Student: Which surface of the target, a DNA-binding protein, does this 71-residue minibinder cover?

Target sequence: MKHRDCFYFEGSAVCMTGYQIRMTEHELAELFHTTVGLIRKGIRETRKDGLPVRVGAEVLENGLLEEVYDTETILAVSFRIQSGHAAMFRRWLAGKVLQKECGMMSVFVSIGHGTGC

Starting binder: PSPLEMRQMMRRKMKPFVRALLRVAKVMIKKLSKGKRSKGEEEIFQDALLLESLSIEFLAMAEAEEEAEAN

The two are predicted to dock like this:
Amino acid sequence: MKHRDCFYFEGSAVCMTGYQIRMTEHELAELFHTTVGLIRKGIRETRKDGLPVRVGAEVLENGLLEEVYDTETILAVSFRIQSGHAAMFRRWLAGKVLQKECGMMSVFVSIGHGTGC
Amino acid sequence: PSPLEMRQMMRRKMKPFVRALLRVAKVMIKKLSKGKRSKGEEEIFQDALLLESLSIEFLAMAEAEEEAEAN
């Protein structure tokens, strides 16, 4: 069985089960609190705009083969969904980029003090 | 590894992710710049502008670090 990971929310926080993200259209609709139809439209628009859309296939628990999408496709789709959860996801992305720089700086300062900050 | 070395390694690992994000942001900025925007599109546009700015800065730092590490 191939390993596949997903994004999910815990409250307003974005979490990952791991780093090999492979999600179905239905799972993306649940993630972004929107419809499968709007997810499909977002994927079509992503292709039309010339961004890579990498499609895999997975046999799910019900025995059906379904298409799965990777992180890069999901990032692109998040910019085409007008939902509160899609907005939170985009802002989490910004925090991921910013926090890595700021987070490492904070850790460096904390080590210098030795007693926490 | 030191805290600095760990930060550098993490930035290097994150480069492909941030490049993908920059590409997505630039496409959305271009698409949404050409006409009037709805309230929801304005929100997406501002998110794309922010992510473009942060992604450009991140990549510049990561490339400078790699250049400093080269023999």

Tutor: Its two helices cover a mostly helical, hydrophobic patch that includes target L75, A76, F79, L93, A94, V97 and L98, bordered by the charged D49, E72, R80 and R90. All structures and binding changes here are computed rather than measured.

Student: The first trial is A48D. Binder A48, in helix 2, rests against target F79. What happens?

Tutor: Predicted affinity is much lower, and the binder cannot be placed reliably, so there are no new contacts to read. A larger, charged side chain is probably costly to bury against an aromatic ring. The start remains the working design.

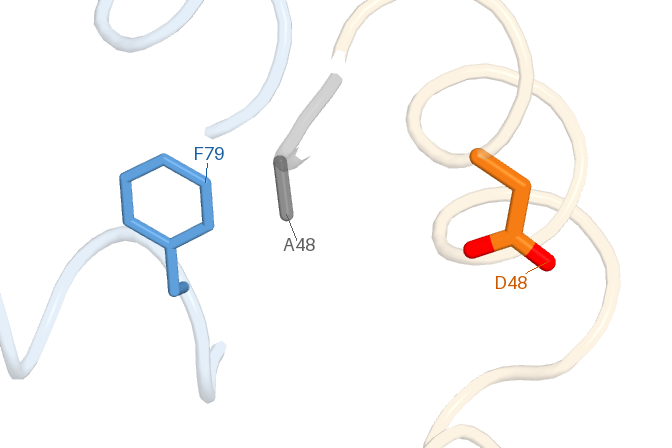
A48D is overlaid on the earlier pose beside target F79, with the old side chain gray, the new one orange and the target blue. Throughout, dashed lines are the polar contacts of just the one model drawn; only those that persist from model to model count as bonds in the text.

Student: What about P16T, in helix 1? The proline has no consistent contact with the target.

Tutor: Predicted affinity is higher, so P16T enters the working design. The threonine finds no partner either, while binder F58 gains target M104 and binder K31 loses its salt bridge to target E45. Proline disrupts helical hydrogen bonding, so replacing it may give a more regular helix.

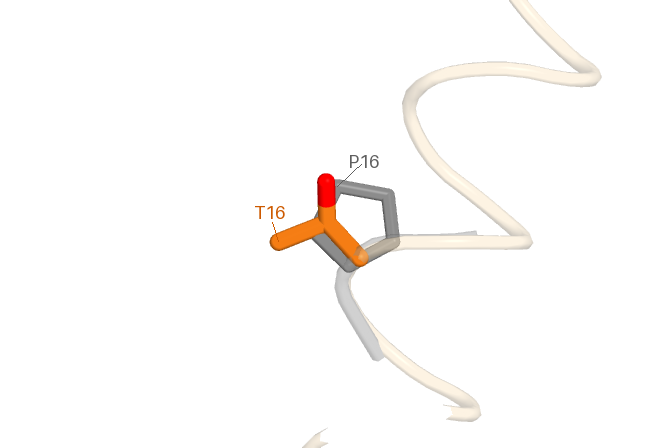
P16T is shown with the old binder overlaid on the new pose and no target residue near enough to draw.

Student: M28L changes a helix 1 methionine lying against target F79 and R80. How does leucine do?

Tutor: It gives lower predicted affinity, and M28 stays. Leucine keeps target F79 but loses R80, and binder L54 loses target V97. Methionine's longer, flexible chain may be what spans both neighbors.

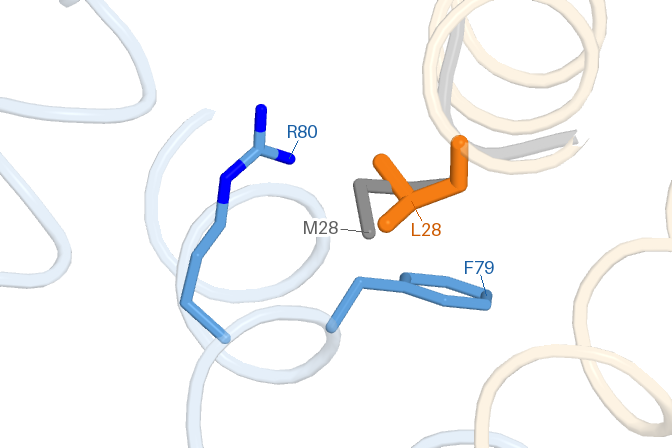
M28L is shown with target F79 and R80.

Student: Next is E43P/I44V, in helix 2. Binder E43 only grazes target A87, R90 and R91, while I44 sits against target F79.

Tutor: Predicted affinity is about the same, and neither edit is kept. Proline makes no lasting contact, and valine still reaches target F79, which may explain the tolerance.

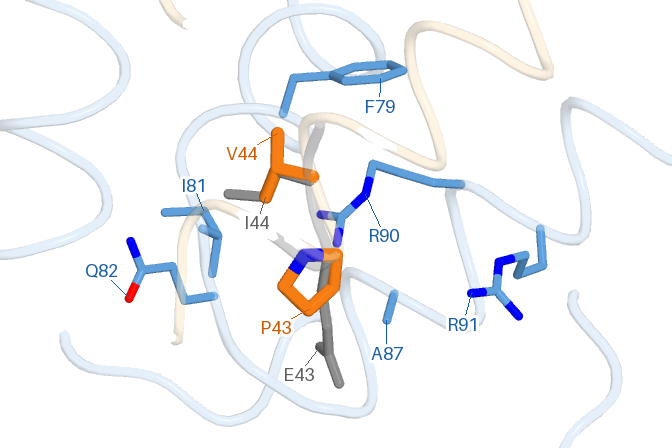
E43P/I44V is shown with target F79, I81, Q82, A87, R90 and R91.

Student: And K31D/A48F? Binder K31 forms a salt bridge with target D49 but lies near the similarly charged R80, and binder A48 touches target F79.

Tutor: The pair has far lower predicted affinity, yields no trustworthy pose and is dropped. Aspartate could repel target D49, and phenylalanine could crowd F79. Both substitutions at binder position 48 fit a shortage of room, but this trial cannot separate its two edits.

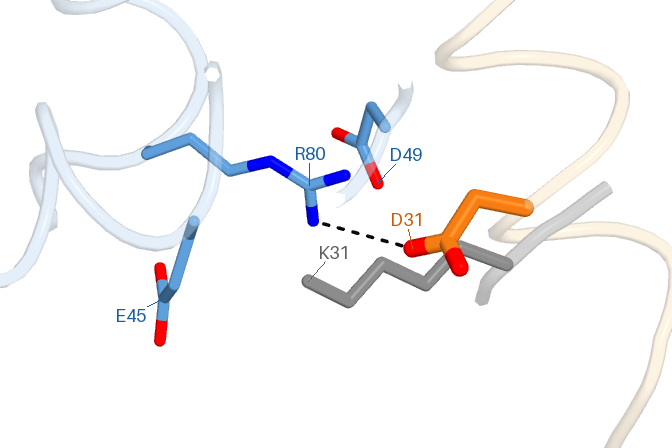
K31D is shown with target E45, D49 and R80.

Student: What does M6S/M9F do? In helix 1, M6 touches target T115, and M9 has no regular partner.

Tutor: It leaves predicted affinity essentially unchanged, so the working design stands. Neither new residue engages the target, suggesting that the T115 contact contributes little.

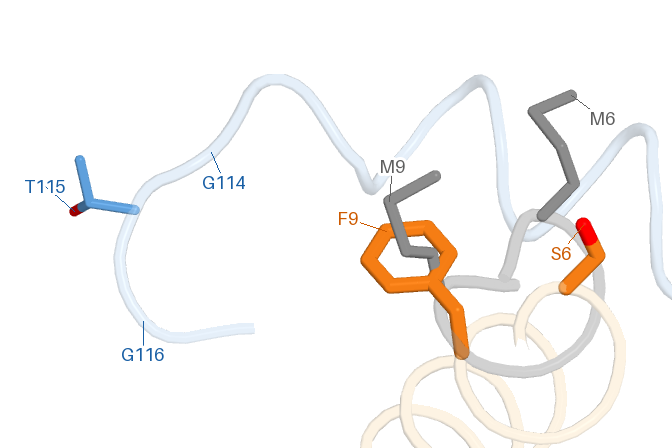
M6S/M9F is shown with target G114, T115 and G116.

Student: F17I/V24F is also in helix 1. Binder F17 meets target L75 and F108, while V24 meets target L51, A76 and F79.

Tutor: Predicted affinity comes out lower, and both edits are discarded. Isoleucine touches target F108 and I111 but not L75, and the new phenylalanine keeps target L51 and A76 but not F79. Binder A20 also loses target E72. Extra bulk at position 24 may shift the helix, though losing the ring at 17 could matter too.

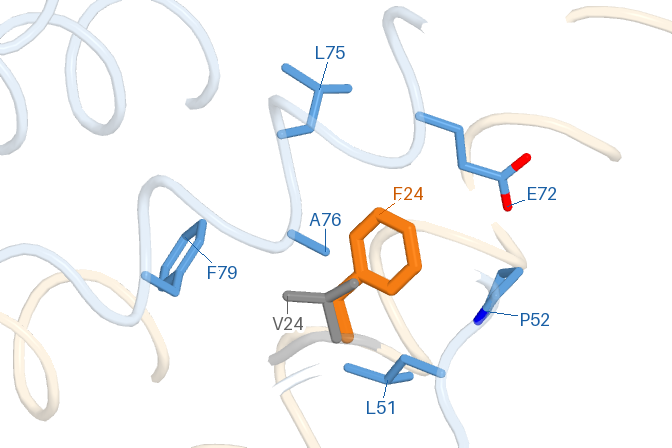
V24F is shown with target L51, P52, E72, L75, A76 and F79.

Student: How about M10I/F58Y? M10, in helix 1, contacts target M105, and F58, in helix 2, contacts target V97 and M104.

Tutor: With both edits, predicted affinity is higher, and they join the working design. Isoleucine has no stable contact, while tyrosine lies against target K100. Binder L21, V24 and L51 gain target L93, L75 and A94, respectively. Tyrosine's hydroxyl may suit a partly exposed edge, but this trial alone credits neither edit.

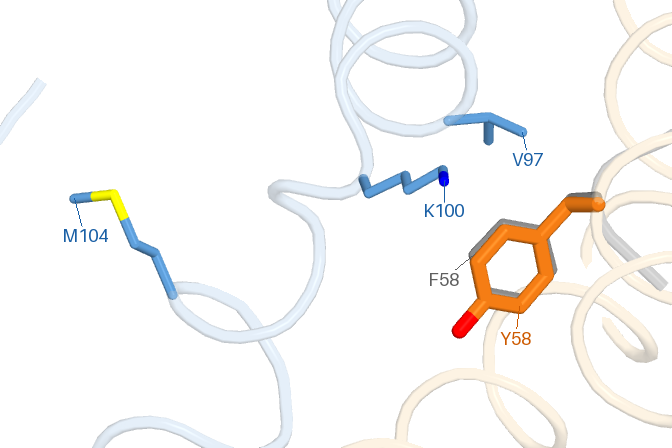
F58Y is shown with target V97, K100 and M104.

Student: Binder V24 now touches target L51, L75, A76 and F79. What comes of V24W?

Tutor: Lower predicted affinity, so valine stays. Tryptophan contacts target L51, E72 and L75, giving up A76 and F79, and binder R23 loses its salt bridge to target E72. Both aromatic replacements lose F79, which suggests that this site fits a compact side chain.

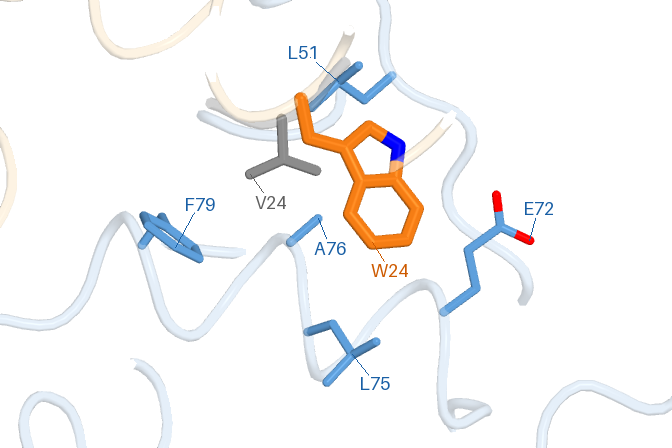
V24W is shown with target L51, E72, L75, A76 and F79.

Student: E69D shortens a residue near the end of helix 2 with no persistent target contact. Does it matter?

Tutor: Predicted affinity hardly moves, and the edit is left out. Aspartate also has no partner, as seems reasonable for a conservative change outside the interface, although binder L54 loses target L98.

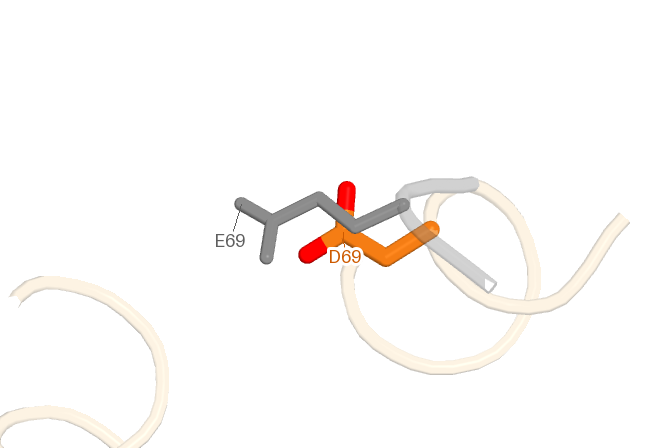
E69D is shown with no target residue close enough to draw.

Student: And L51I? The binder's L51, in helix 2, lies against target F79 and A94.

Tutor: There is no clear change in predicted affinity, and leucine is retained. Isoleucine touches the same two residues, so the position appears to accept different branching.

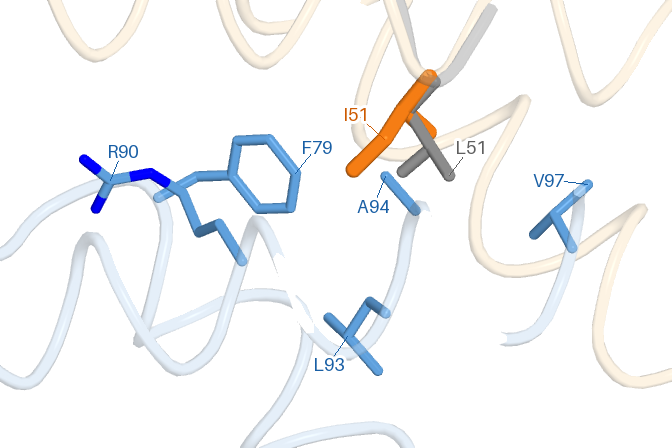
Binder L51I is shown with target F79, R90, L93, A94 and V97.

Student: One helical turn along, binder L54 contacts target A94, V97 and L98. What about L54Q?

Tutor: Predicted affinity is lower, so L54 remains. Glutamine reaches the same residues, but its polar amide is probably a poor match for them. Elsewhere, binder V24, M28 and M61 lose target L75, R80 and K100, respectively.

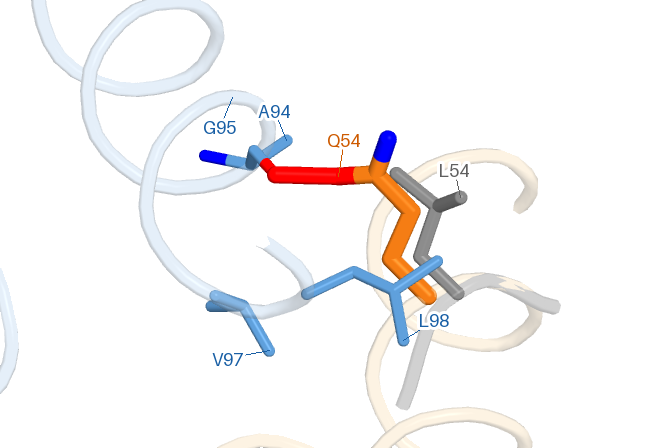
L54Q is shown with target A94, G95, V97 and L98.

Student: M61A trims a helix 2 methionine that leans on target K100. What follows?

Tutor: Predicted affinity stays roughly level, and the edit is not adopted. Alanine loses the contact, which suggests it is dispensable.

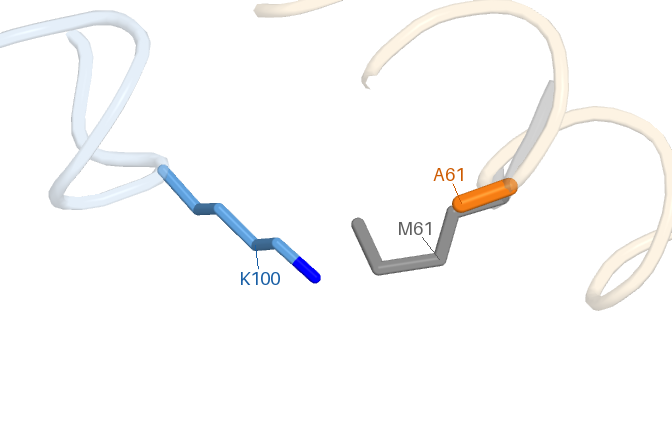
M61A is shown with target K100.

Student: What of L51M/M61I? Binder L51 still touches target F79 and A94, and M61 touches target K100.

Tutor: This pair has similar predicted affinity and is set aside. Methionine keeps both contacts and adds target L93, while isoleucine just brushes K100. Binder L21 loses target L93, so the packing may simply be redistributed.

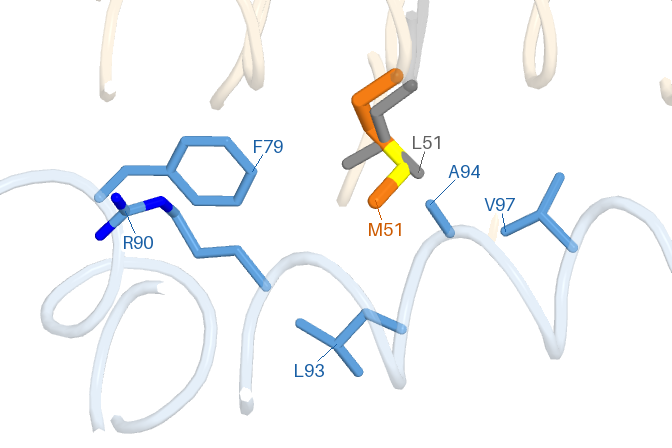
Binder L51M is shown with target F79, R90, L93, A94 and V97.

Student: I10M restores the original methionine in helix 1, where isoleucine has no consistent partner. How does it compare?

Tutor: Predicted affinity is higher, and M10 returns to the working design. It now meets target Y19, as does binder K13. Binder M14 gains target K96 and F17 gains target M16, while V24 loses target L51. Unbranched methionine may offer better reach and suit the helix. This also points to F58Y as the source of the earlier paired gain.

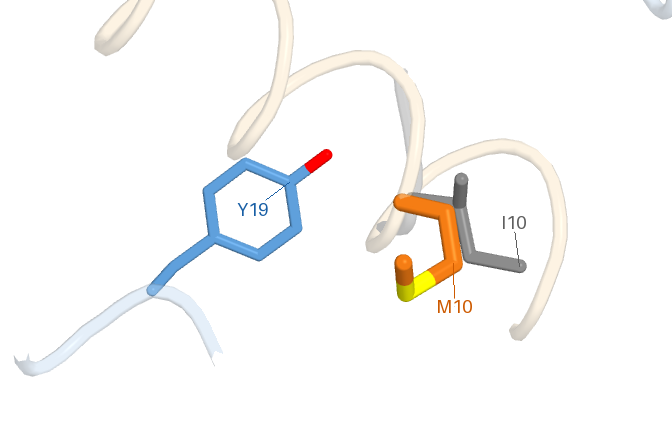
I10M is shown beside target Y19, with the old binder overlaid on the new pose.

Student: Binder R23, in helix 1, forms a salt bridge with target E72. What does R23Q give?

Tutor: It gives lower predicted affinity, so arginine is kept. Glutamine only skims target L51, and the recently gained contacts of binder K13, M14 and F17 disappear. A neutral amide probably cannot make up for the lost charge pair.

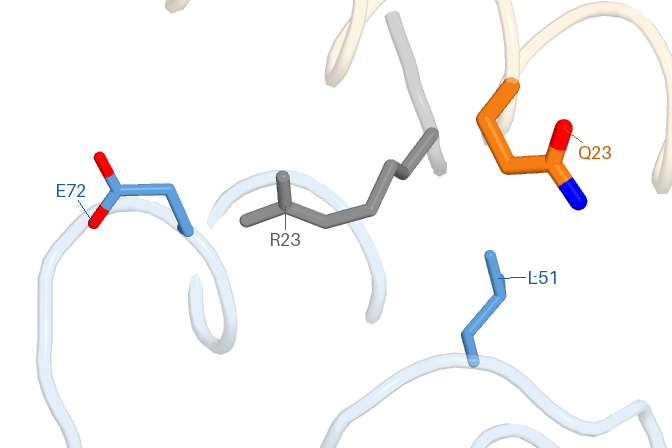
R23Q is shown with target L51 and E72.

Student: And F45Y? That helix 2 phenylalanine has no regular contact with the target.

Tutor: Predicted affinity is much the same, and F45 stays. Tyrosine does not engage the target either, so its hydroxyl likely has little to add.

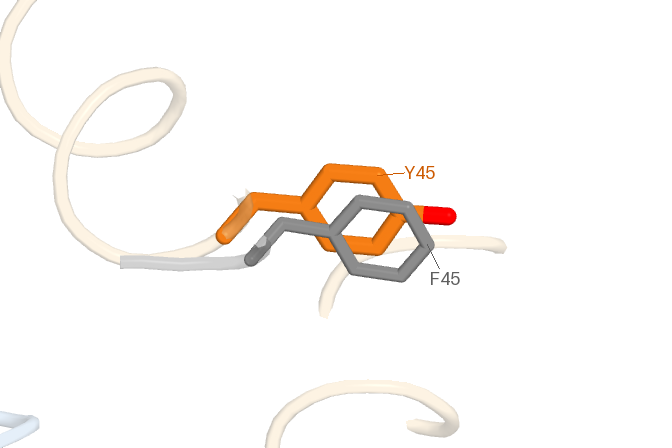
F45Y is shown with no target residue within drawing range.

Student: Which design is best overall?

Tutor: The working design carrying P16T/F58Y, whose interface is confidently modelled and whose predicted affinity is much higher than the start's. In this complex, binder Y58 rests on target V97.

Final binder: PSPLEMRQMMRRKMKTFVRALLRVAKVMIKKLSKGKRSKGEEEIFQDALLLESLSIEYLAMAEAEEEAEAN

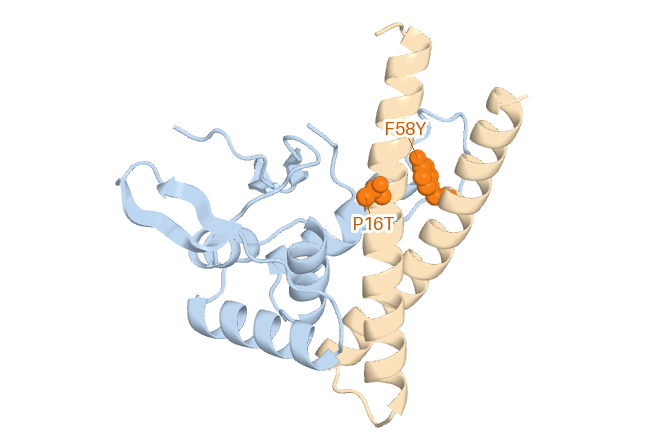
The whole final complex shows the target in pale blue, the binder in pale orange and the side chains that differ from the start as orange spheres.

Student: So what does this target want from a binder?

Tutor: The predictions favor a closely fitted hydrophobic face around target F79, with a small A48, a compact V24 and a long, flexible M28 on the binder. Binder F17, L21, I44 and L51 complete that face, and position 51 also accepts isoleucine or methionine. Binder position 54 does better with leucine than with a polar side chain against target A94, V97 and L98.

At the rim, they favor a positive binder R23 opposite target E72. Binder K31 and D47 pair with target D49 and R90, though no trial isolates their value. They also prefer methionine at binder position 10, threonine over proline at 16, and tyrosine at 58. They argue against aromatic bulk at 24, added size or charge at 48, a shorter side chain at 28, polarity at 54 and loss of the charge at 23.